# Nanobody variants against ribonuclease VapC22

Bacterial ribonuclease VapC22, the target: MKLLLDTHTLLWLVEGDAKLTERAADVVADSEAELFLSPASCWELGIKVGLGKIQLQEPLVDYLHDAVRLYELTVLPIGFAHVARVATLPHHHKDPFDRLLVAQALENGLTLLSGDKQLDAYGVARIW

Starting nanobody (numbered sequentially, like the target): QVQLVESGGGLVQAGGSLRLSCAASGFYSSLRIMAWFRRAPGKEREFVAAIIVLVGKTYYADSVKGRFTISRDHAKNTVSLQMNSLRPEDTAVYYCAAPERLTSRYYRPEVYDYWGQGTRVTVSA

Folding the sequences together gives this model.
Amino acid sequence: MKLLLDTHTLLWLVEGDAKLTERAADVVADSEAELFLSPASCWELGIKVGLGKIQLQEPLVDYLHDAVRLYELTVLPIGFAHVARVATLPHHHKDPFDRLLVAQALENGLTLLSGDKQLDAYGVARIW
Amino acid sequence: QVQLVESGGGLVQAGGSLRLSCAASGFYSSLRIMAWFRRAPGKEREFVAAIIVLVGKTYYADSVKGRFTISRDHAKNTVSLQMNSLRPEDTAVYYCAAPERLTSRYYRPEVYDYWGQGTRVTVSA
């Protein structure tokens, strides 16, 4: 199963937060799962850290390296096809990070690993 | 304060099996990764296995992969090490350990802040 993390899911995996459902934890622990991380989520995290909305216990670069290594994440580059797909998405909401994640998921056949039910409106596969 | 207590060590013949258990007490919600290390007589501690407690993702040293299985019981805050196909070279004192924070350097003993007392495993030929 090919899963794309959103920003909150990344945080909950690294911090060991109990907000992860048993279903989400099981798919992440599955050795057959392929886990993807978007630069969009990394950028969103960087913005929130810079604004003081999120405090990390280590520098952001080390935080991201630890997450990628521990969970064997594949960083999925943002390409022109993803950007073009965003332009054709319905306007269910305005969050540019979520819209780009949806575009990447649709374009690459990925399932979102996200607790955000609002993303269902885009017709993207989602597990939580 | 976090306290780790190992149990399940003993004497076993080569080819046999043992199950070690590590019970954690104290700040259960702060435990993020737990690991097993071992120290053979006259040698340094070496990494055996680790698990991310909440998620259940596991890691193994090459020397034990396929023979040992680390698992968790989230409800009891315990981590177990099932050791199958034991060999004389598996003879060691086995320690469970936990760091204060999640780290990708789980195989290095120096990142671990909490250690159990150890349980002895002896594998006879």

The structures and binding effects described here, however plausible, are predictions rather than measurements.

## Leu102Asp

Q: What does Leu102Asp in the nanobody's CDR3 do?

A: It is predicted to diminish binding, so the starting design stays. Leucine rests against target Val14 and Leu70, whereas aspartate only grazes Val14. A charge probably suits this hydrophobic patch poorly.

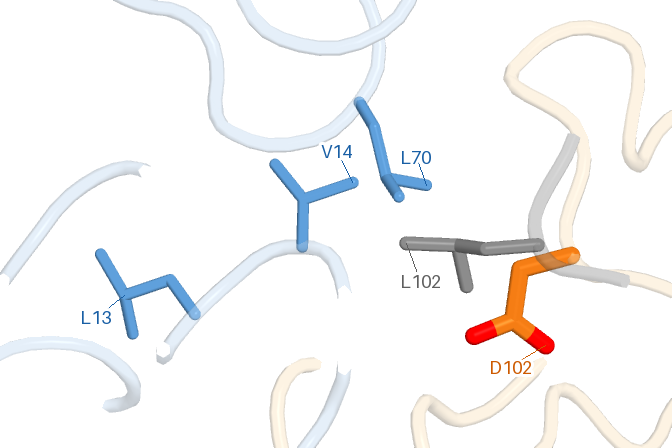
Leu102Asp (old side chain gray, new orange) beside target Leu13, Val14 and Leu70 (blue). Here and below, any dashes link polar atoms that lie close in one sampled model; a bond that most other predictions lack is treated as absent in the text.

## Thr103Trp

Q: Does Thr103Trp, next along CDR3, make a difference?

A: Predicted binding is about the same, and threonine stays. It brushes target Asp66 and Leu70, while tryptophan, despite its size, only skims Leu70.

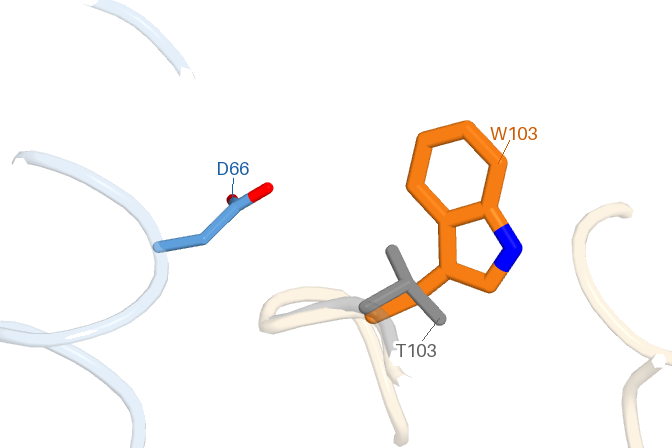
Thr103Trp near target Asp66.

## Ile33Met

Q: How does Ile33Met in CDR1 fare?

A: Predicted binding is stronger, making this mutant the best design so far. Isoleucine has no lasting target contact, and methionine just reaches target Leu70, which binder Tyr106 stops packing against. These contacts hardly explain the gain.

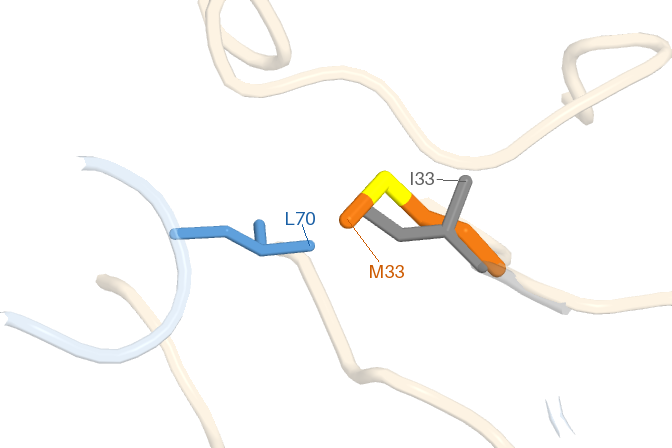
Ile33Met near target Leu70.

## Arg32Lys and Leu54Thr

Q: What happens with Arg32Lys in CDR1 plus Leu54Thr in CDR2?

A: The pair is predicted to boost binding, and both changes carry forward. Lysine preserves arginine's hydrogen bond to the target's Glu15 backbone. Leucine lies against target Gly16, Asp17 and Ala18, threonine against Gly16 alone. A smaller, polar residue may suit this loop, but neither change is tested separately.

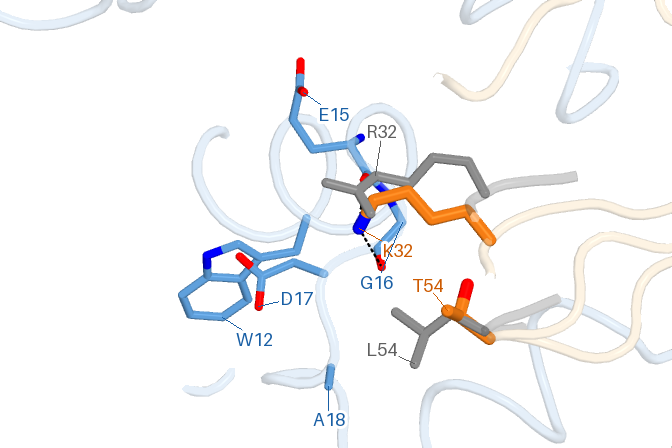
Arg32Lys and Leu54Thr with target Glu15, Gly16, Asp17 and Ala18.

## Lys57Trp and Arg101Thr

Q: What follows from Lys57Trp in CDR2 with Arg101Thr in CDR3?

A: Predicted binding is far weaker, and neither is kept. Lysine packs against target Tyr71 and Glu72, forming a salt bridge with the latter. The mutant docks differently, with tryptophan against target residues including Val14, Tyr63 and Leu70 and hydrogen-bonded to Glu58. Threonine loses arginine's faint contact with target Gln57. The missing salt bridge may contribute, though the second change and new pose cloud the cause.

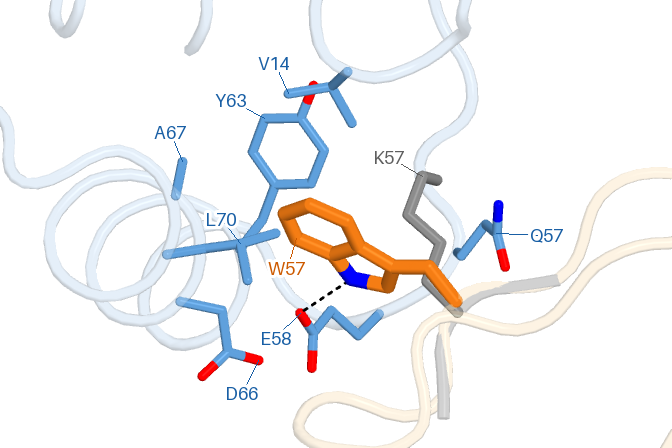
Lys57Trp, with the old binder laid onto the new pose, near target Val14, Glu58, Tyr63 and Leu70.

## Thr54Asn and Pro99Met

Q: How do Thr54Asn in CDR2 and Pro99Met in CDR3 perform together?

A: With stronger predicted binding, this mutant becomes the best design so far. Asparagine keeps threonine's contact with target Gly16 and adds hydrogen bonds to the Gly16 and Asp17 backbone, natural partners for an amide. Binder Lys32 loses its bond to target Glu15. Neither residue at binder position 99 steadily touches the target, but either change could contribute.

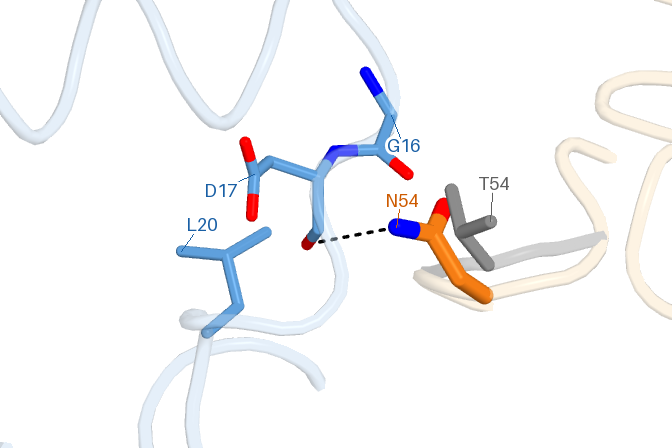
Thr54Asn beside target Gly16, Asp17 and Leu20.

## Val55Pro and Thr103Ile

Q: What about Val55Pro in CDR2 combined with Thr103Ile?

A: This combination is predicted to diminish binding and is dropped. Proline adds target Ala25 and Tyr71 to valine's Val28 contact, while isoleucine only grazes Leu70. However, binder Lys32 and Asn54 lose their hydrogen bonds to target Gly16, perhaps because proline reshapes CDR2.

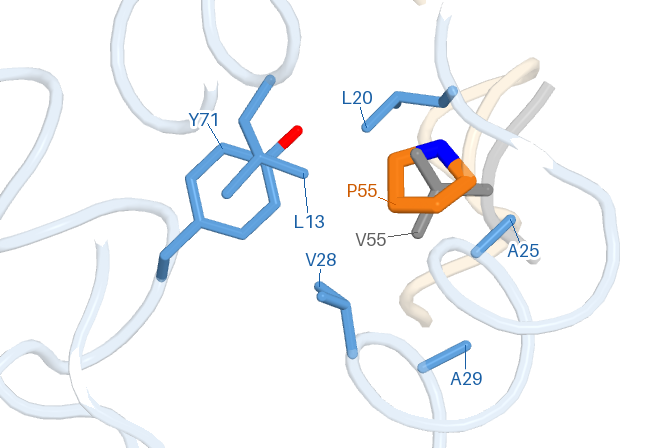
Val55Pro with target Ala25, Val28 and Tyr71.

## Ser29Asp

Q: Does Ser29Asp in CDR1 matter?

A: It leaves predicted binding essentially unchanged, so serine remains. Neither side chain has a steady partner on the target.

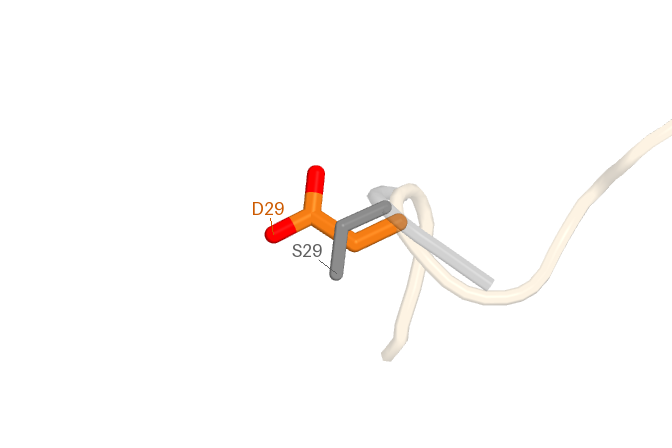
Ser29Asp, with no target residue close enough to draw.

## Tyr59Val and Leu102Val

Q: What is the effect of Tyr59Val in CDR2 plus Leu102Val?

A: Predicted binding is much weaker, and both are discarded. Tyrosine packs against target Leu70 and hydrogen-bonds to its backbone, while its replacement makes no steady contact. Binder Leu102 also presses on Leu70, which the shorter valine merely brushes. Loosening both holds on Leu70 probably explains the drop.

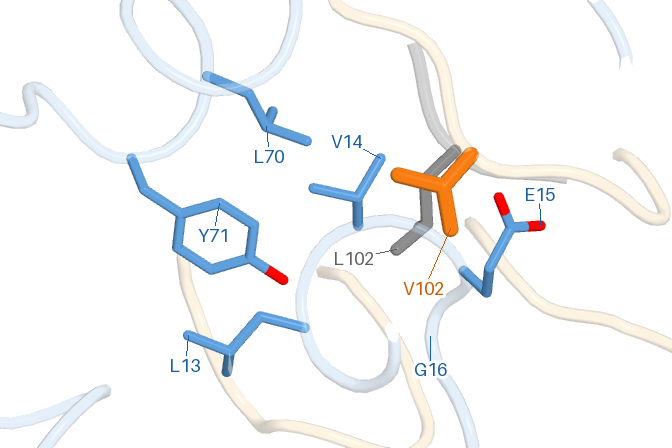
Leu102Val near target Val14, Glu15, Gly16 and Leu70.

## Asn54Gln

Q: What does lengthening the amide with Asn54Gln do?

A: Predicted binding holds about level, and asparagine stays. Glutamine still touches target Gly16 but lacks the backbone bonds to Gly16 and Asp17. Binder Val55 gains contact with target Ala25, which may compensate.

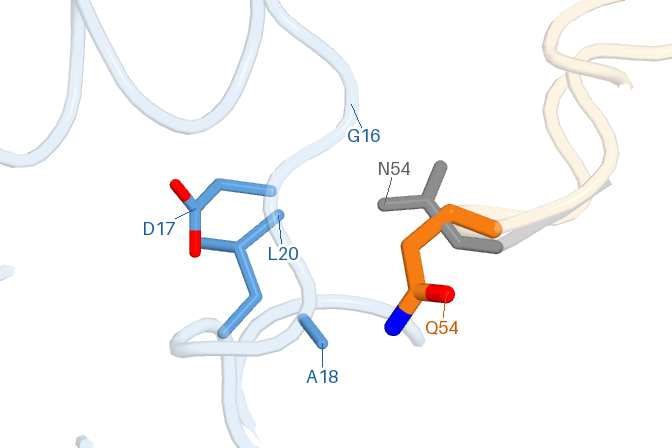
Asn54Gln beside target Gly16, Asp17 and Ala18.

## Met33Tyr

Q: How does Met33Tyr compare with the best design so far?

A: It is predicted to diminish binding sharply, so methionine stays. Tyrosine sits more firmly against target Leu70, but binder Ser104 loses its Leu70 contact and its backbone bond to target Asp66. Binder Asn54 also loses its bond to target Asp17. The ring may crowd the interface.

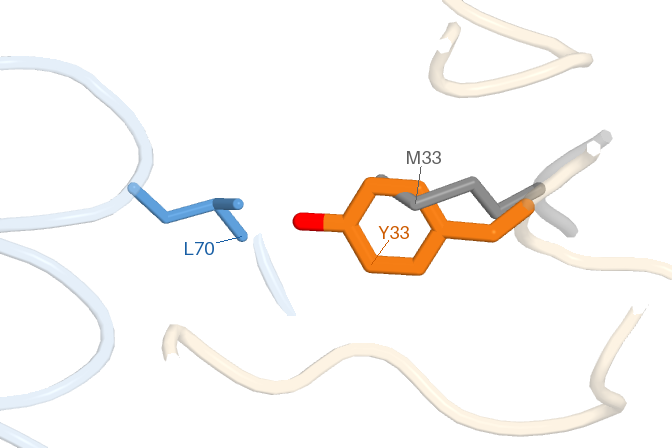
Met33Tyr beside target Leu70.

## Ile52Leu and Asn54Val

Q: What comes of pairing Ile52Leu and Asn54Val in CDR2?

A: Weaker predicted binding rules this mutant out. Leucine, like isoleucine, contacts target Leu70 and Tyr71. Valine still meets target Gly16, but its nonpolar side chain cannot replace asparagine's hydrogen bonds, and binder Lys32 loses its Gly16 bond too. Either change could be responsible.

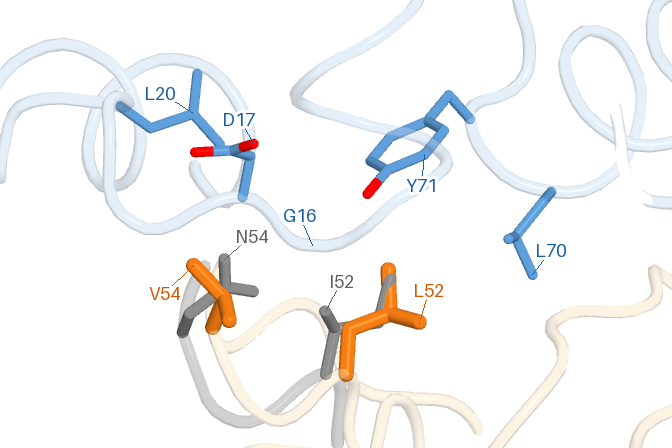
Ile52Leu and Asn54Val with target Gly16, Asp17, Leu70 and Tyr71.

## Thr103Tyr and Ser104Met

Q: How do Thr103Tyr and Ser104Met in CDR3 fare?

A: Together they are predicted to diminish binding greatly, and neither carries forward. Tyrosine, like threonine, only skims target Leu70. Methionine lies against target Asp66 and Arg69 but gives up serine's hydrogen bonds to both, a plausible cost beside charged residues.

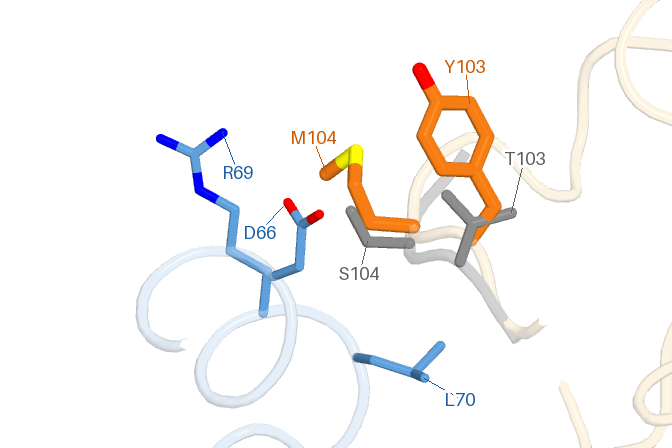
Thr103Tyr and Ser104Met with target Asp66, Arg69 and Leu70.

## Ser29Phe and Asn54Gly

Q: What happens when Ser29Phe accompanies Asn54Gly?

A: Predicted binding scarcely moves, and the best design so far stands. Binder position 29 still lacks steady target contact. Glycine loses the bonds to target Gly16 and Asp17 and only grazes Ala25, which binder Val55 now packs against. Those bonds appear dispensable.

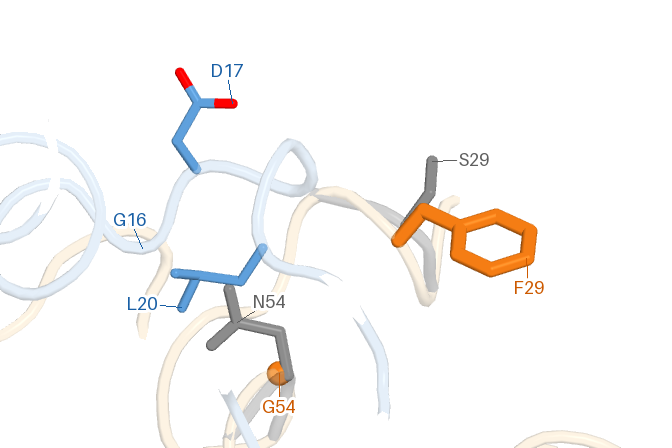
Ser29Phe and Asn54Gly, with target Gly16, Asp17 and Leu20.

## Val55Tyr and Thr103Leu

Q: Does Val55Tyr with Thr103Leu alter the picture?

A: Predicted binding is similar, so neither is adopted. Where valine touches target Val28, tyrosine spreads across residues including Leu13, Leu20 and Tyr71 and hydrogen-bonds to the Trp12 and Asp17 backbone. Leucine keeps threonine's faint contacts. Binder Lys32 and Asn54 lose bonds to target Gly16 and Asp17 respectively, possibly offsetting the gains.

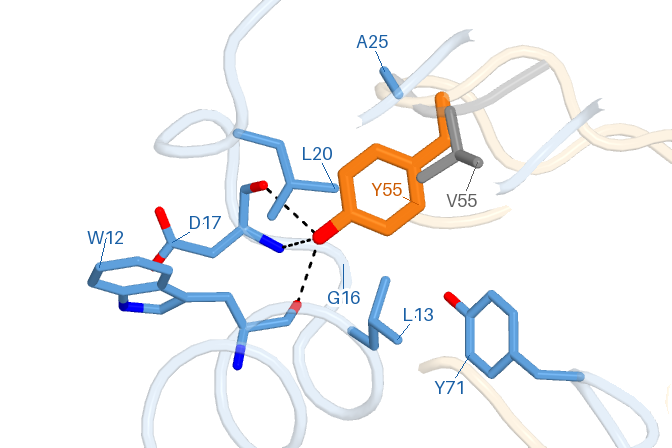
Val55Tyr among target Trp12, Leu13, Asp17, Leu20 and Tyr71.

## Ile52Met

Q: What does the unbranched side chain of Ile52Met do?

A: Predicted binding is weaker, and isoleucine stays. Both residues contact target Leu70 and Tyr71, but binder Asn54 loses its packing against target Gly16 and its bond to Asp17. The different shape may shift CDR2.

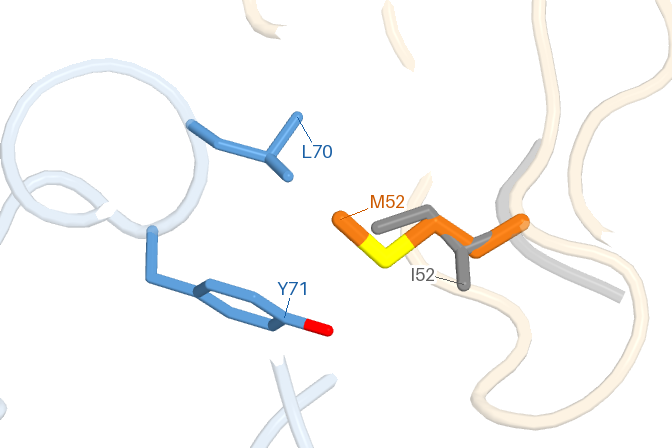
Ile52Met beside target Leu70 and Tyr71.

## Arg101Asn and Ser104His

Q: What results from Arg101Asn plus Ser104His?

A: The changes are predicted to diminish binding and are set aside. Asparagine, like arginine, brushes target Gln57. Histidine keeps a hydrogen bond to target Asp66 but loses serine's backbone bond to it and the bond to Arg69. Its ring may fit less well, though its effect is not isolated.

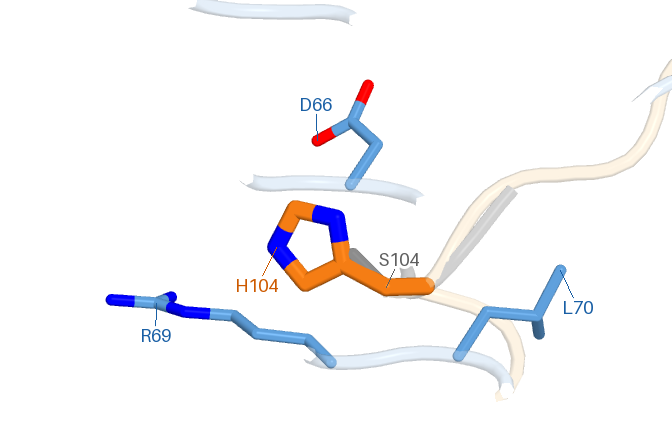
Ser104His with target Asp66, Arg69 and Leu70.

## Ile52Leu

Q: How does Ile52Leu behave alone?

A: Predicted binding is weaker, so isoleucine is retained. Leucine keeps contact with target Tyr71 but loses Leu70, and binder Lys32 and Asn54 lose bonds to target Gly16 and Asp17 respectively. Since leucine and isoleucine are the same size, shape seems to matter here.

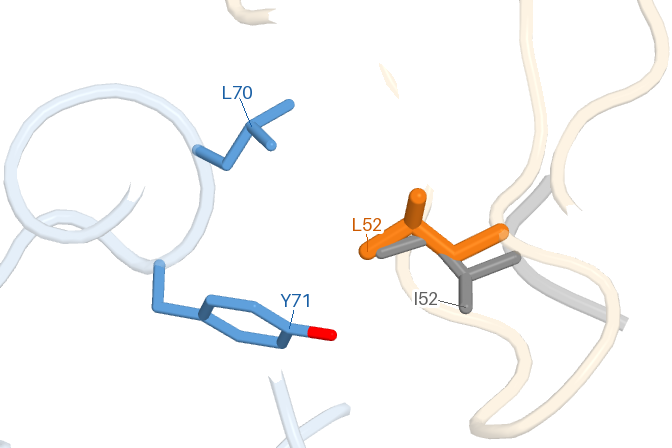
Ile52Leu near target Leu70 and Tyr71.

## The best design overall

The Thr54Asn and Pro99Met mutant ranks highest, with far stronger predicted binding than the start. Altogether it carries Arg32Lys, Ile33Met, Leu54Asn and Pro99Met.

Its sequence: QVQLVESGGGLVQAGGSLRLSCAASGFYSSLKMMAWFRRAPGKEREFVAAIIVNVGKTYYADSVKGRFTISRDHAKNTVSLQMNSLRPEDTAVYYCAAMERLTSRYYRPEVYDYWGQGTRVTVSA

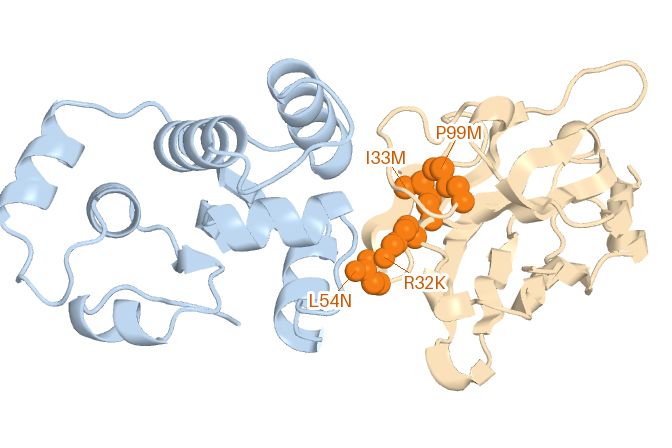
The final complex, with the target pale blue, the binder pale orange and side chains that differ from the start as orange spheres.

## What VapC22 wants from a binder

The predictions favor close hydrophobic packing around the target's helical Leu70 and Tyr71, supplied by the binder's branched Ile52, aromatic Tyr59 and nonpolar Leu102. Polar contacts flank this patch: the binder's small Ser104 hydrogen-bonds to target Asp66 and Arg69, and its positive Lys57 pairs with target Glu72. Support for binder positions 57, 59 and 104 comes from paired changes only.

Binder Lys32 and Asn54 hold the backbone of the target loop around Gly16, although mutants with glutamine or glycine at 54 do about as well. Flexible methionine is favored at binder position 33, while extra bulk at 29, 55 or 103 shows no predicted benefit.

In the binder, the predictions argue against aspartate at 102, tyrosine at 33, and leucine or methionine at 52. Less certainly, they disfavor proline at 55, tryptophan at 57, large residues at 104, and shortening 59 and 102 together.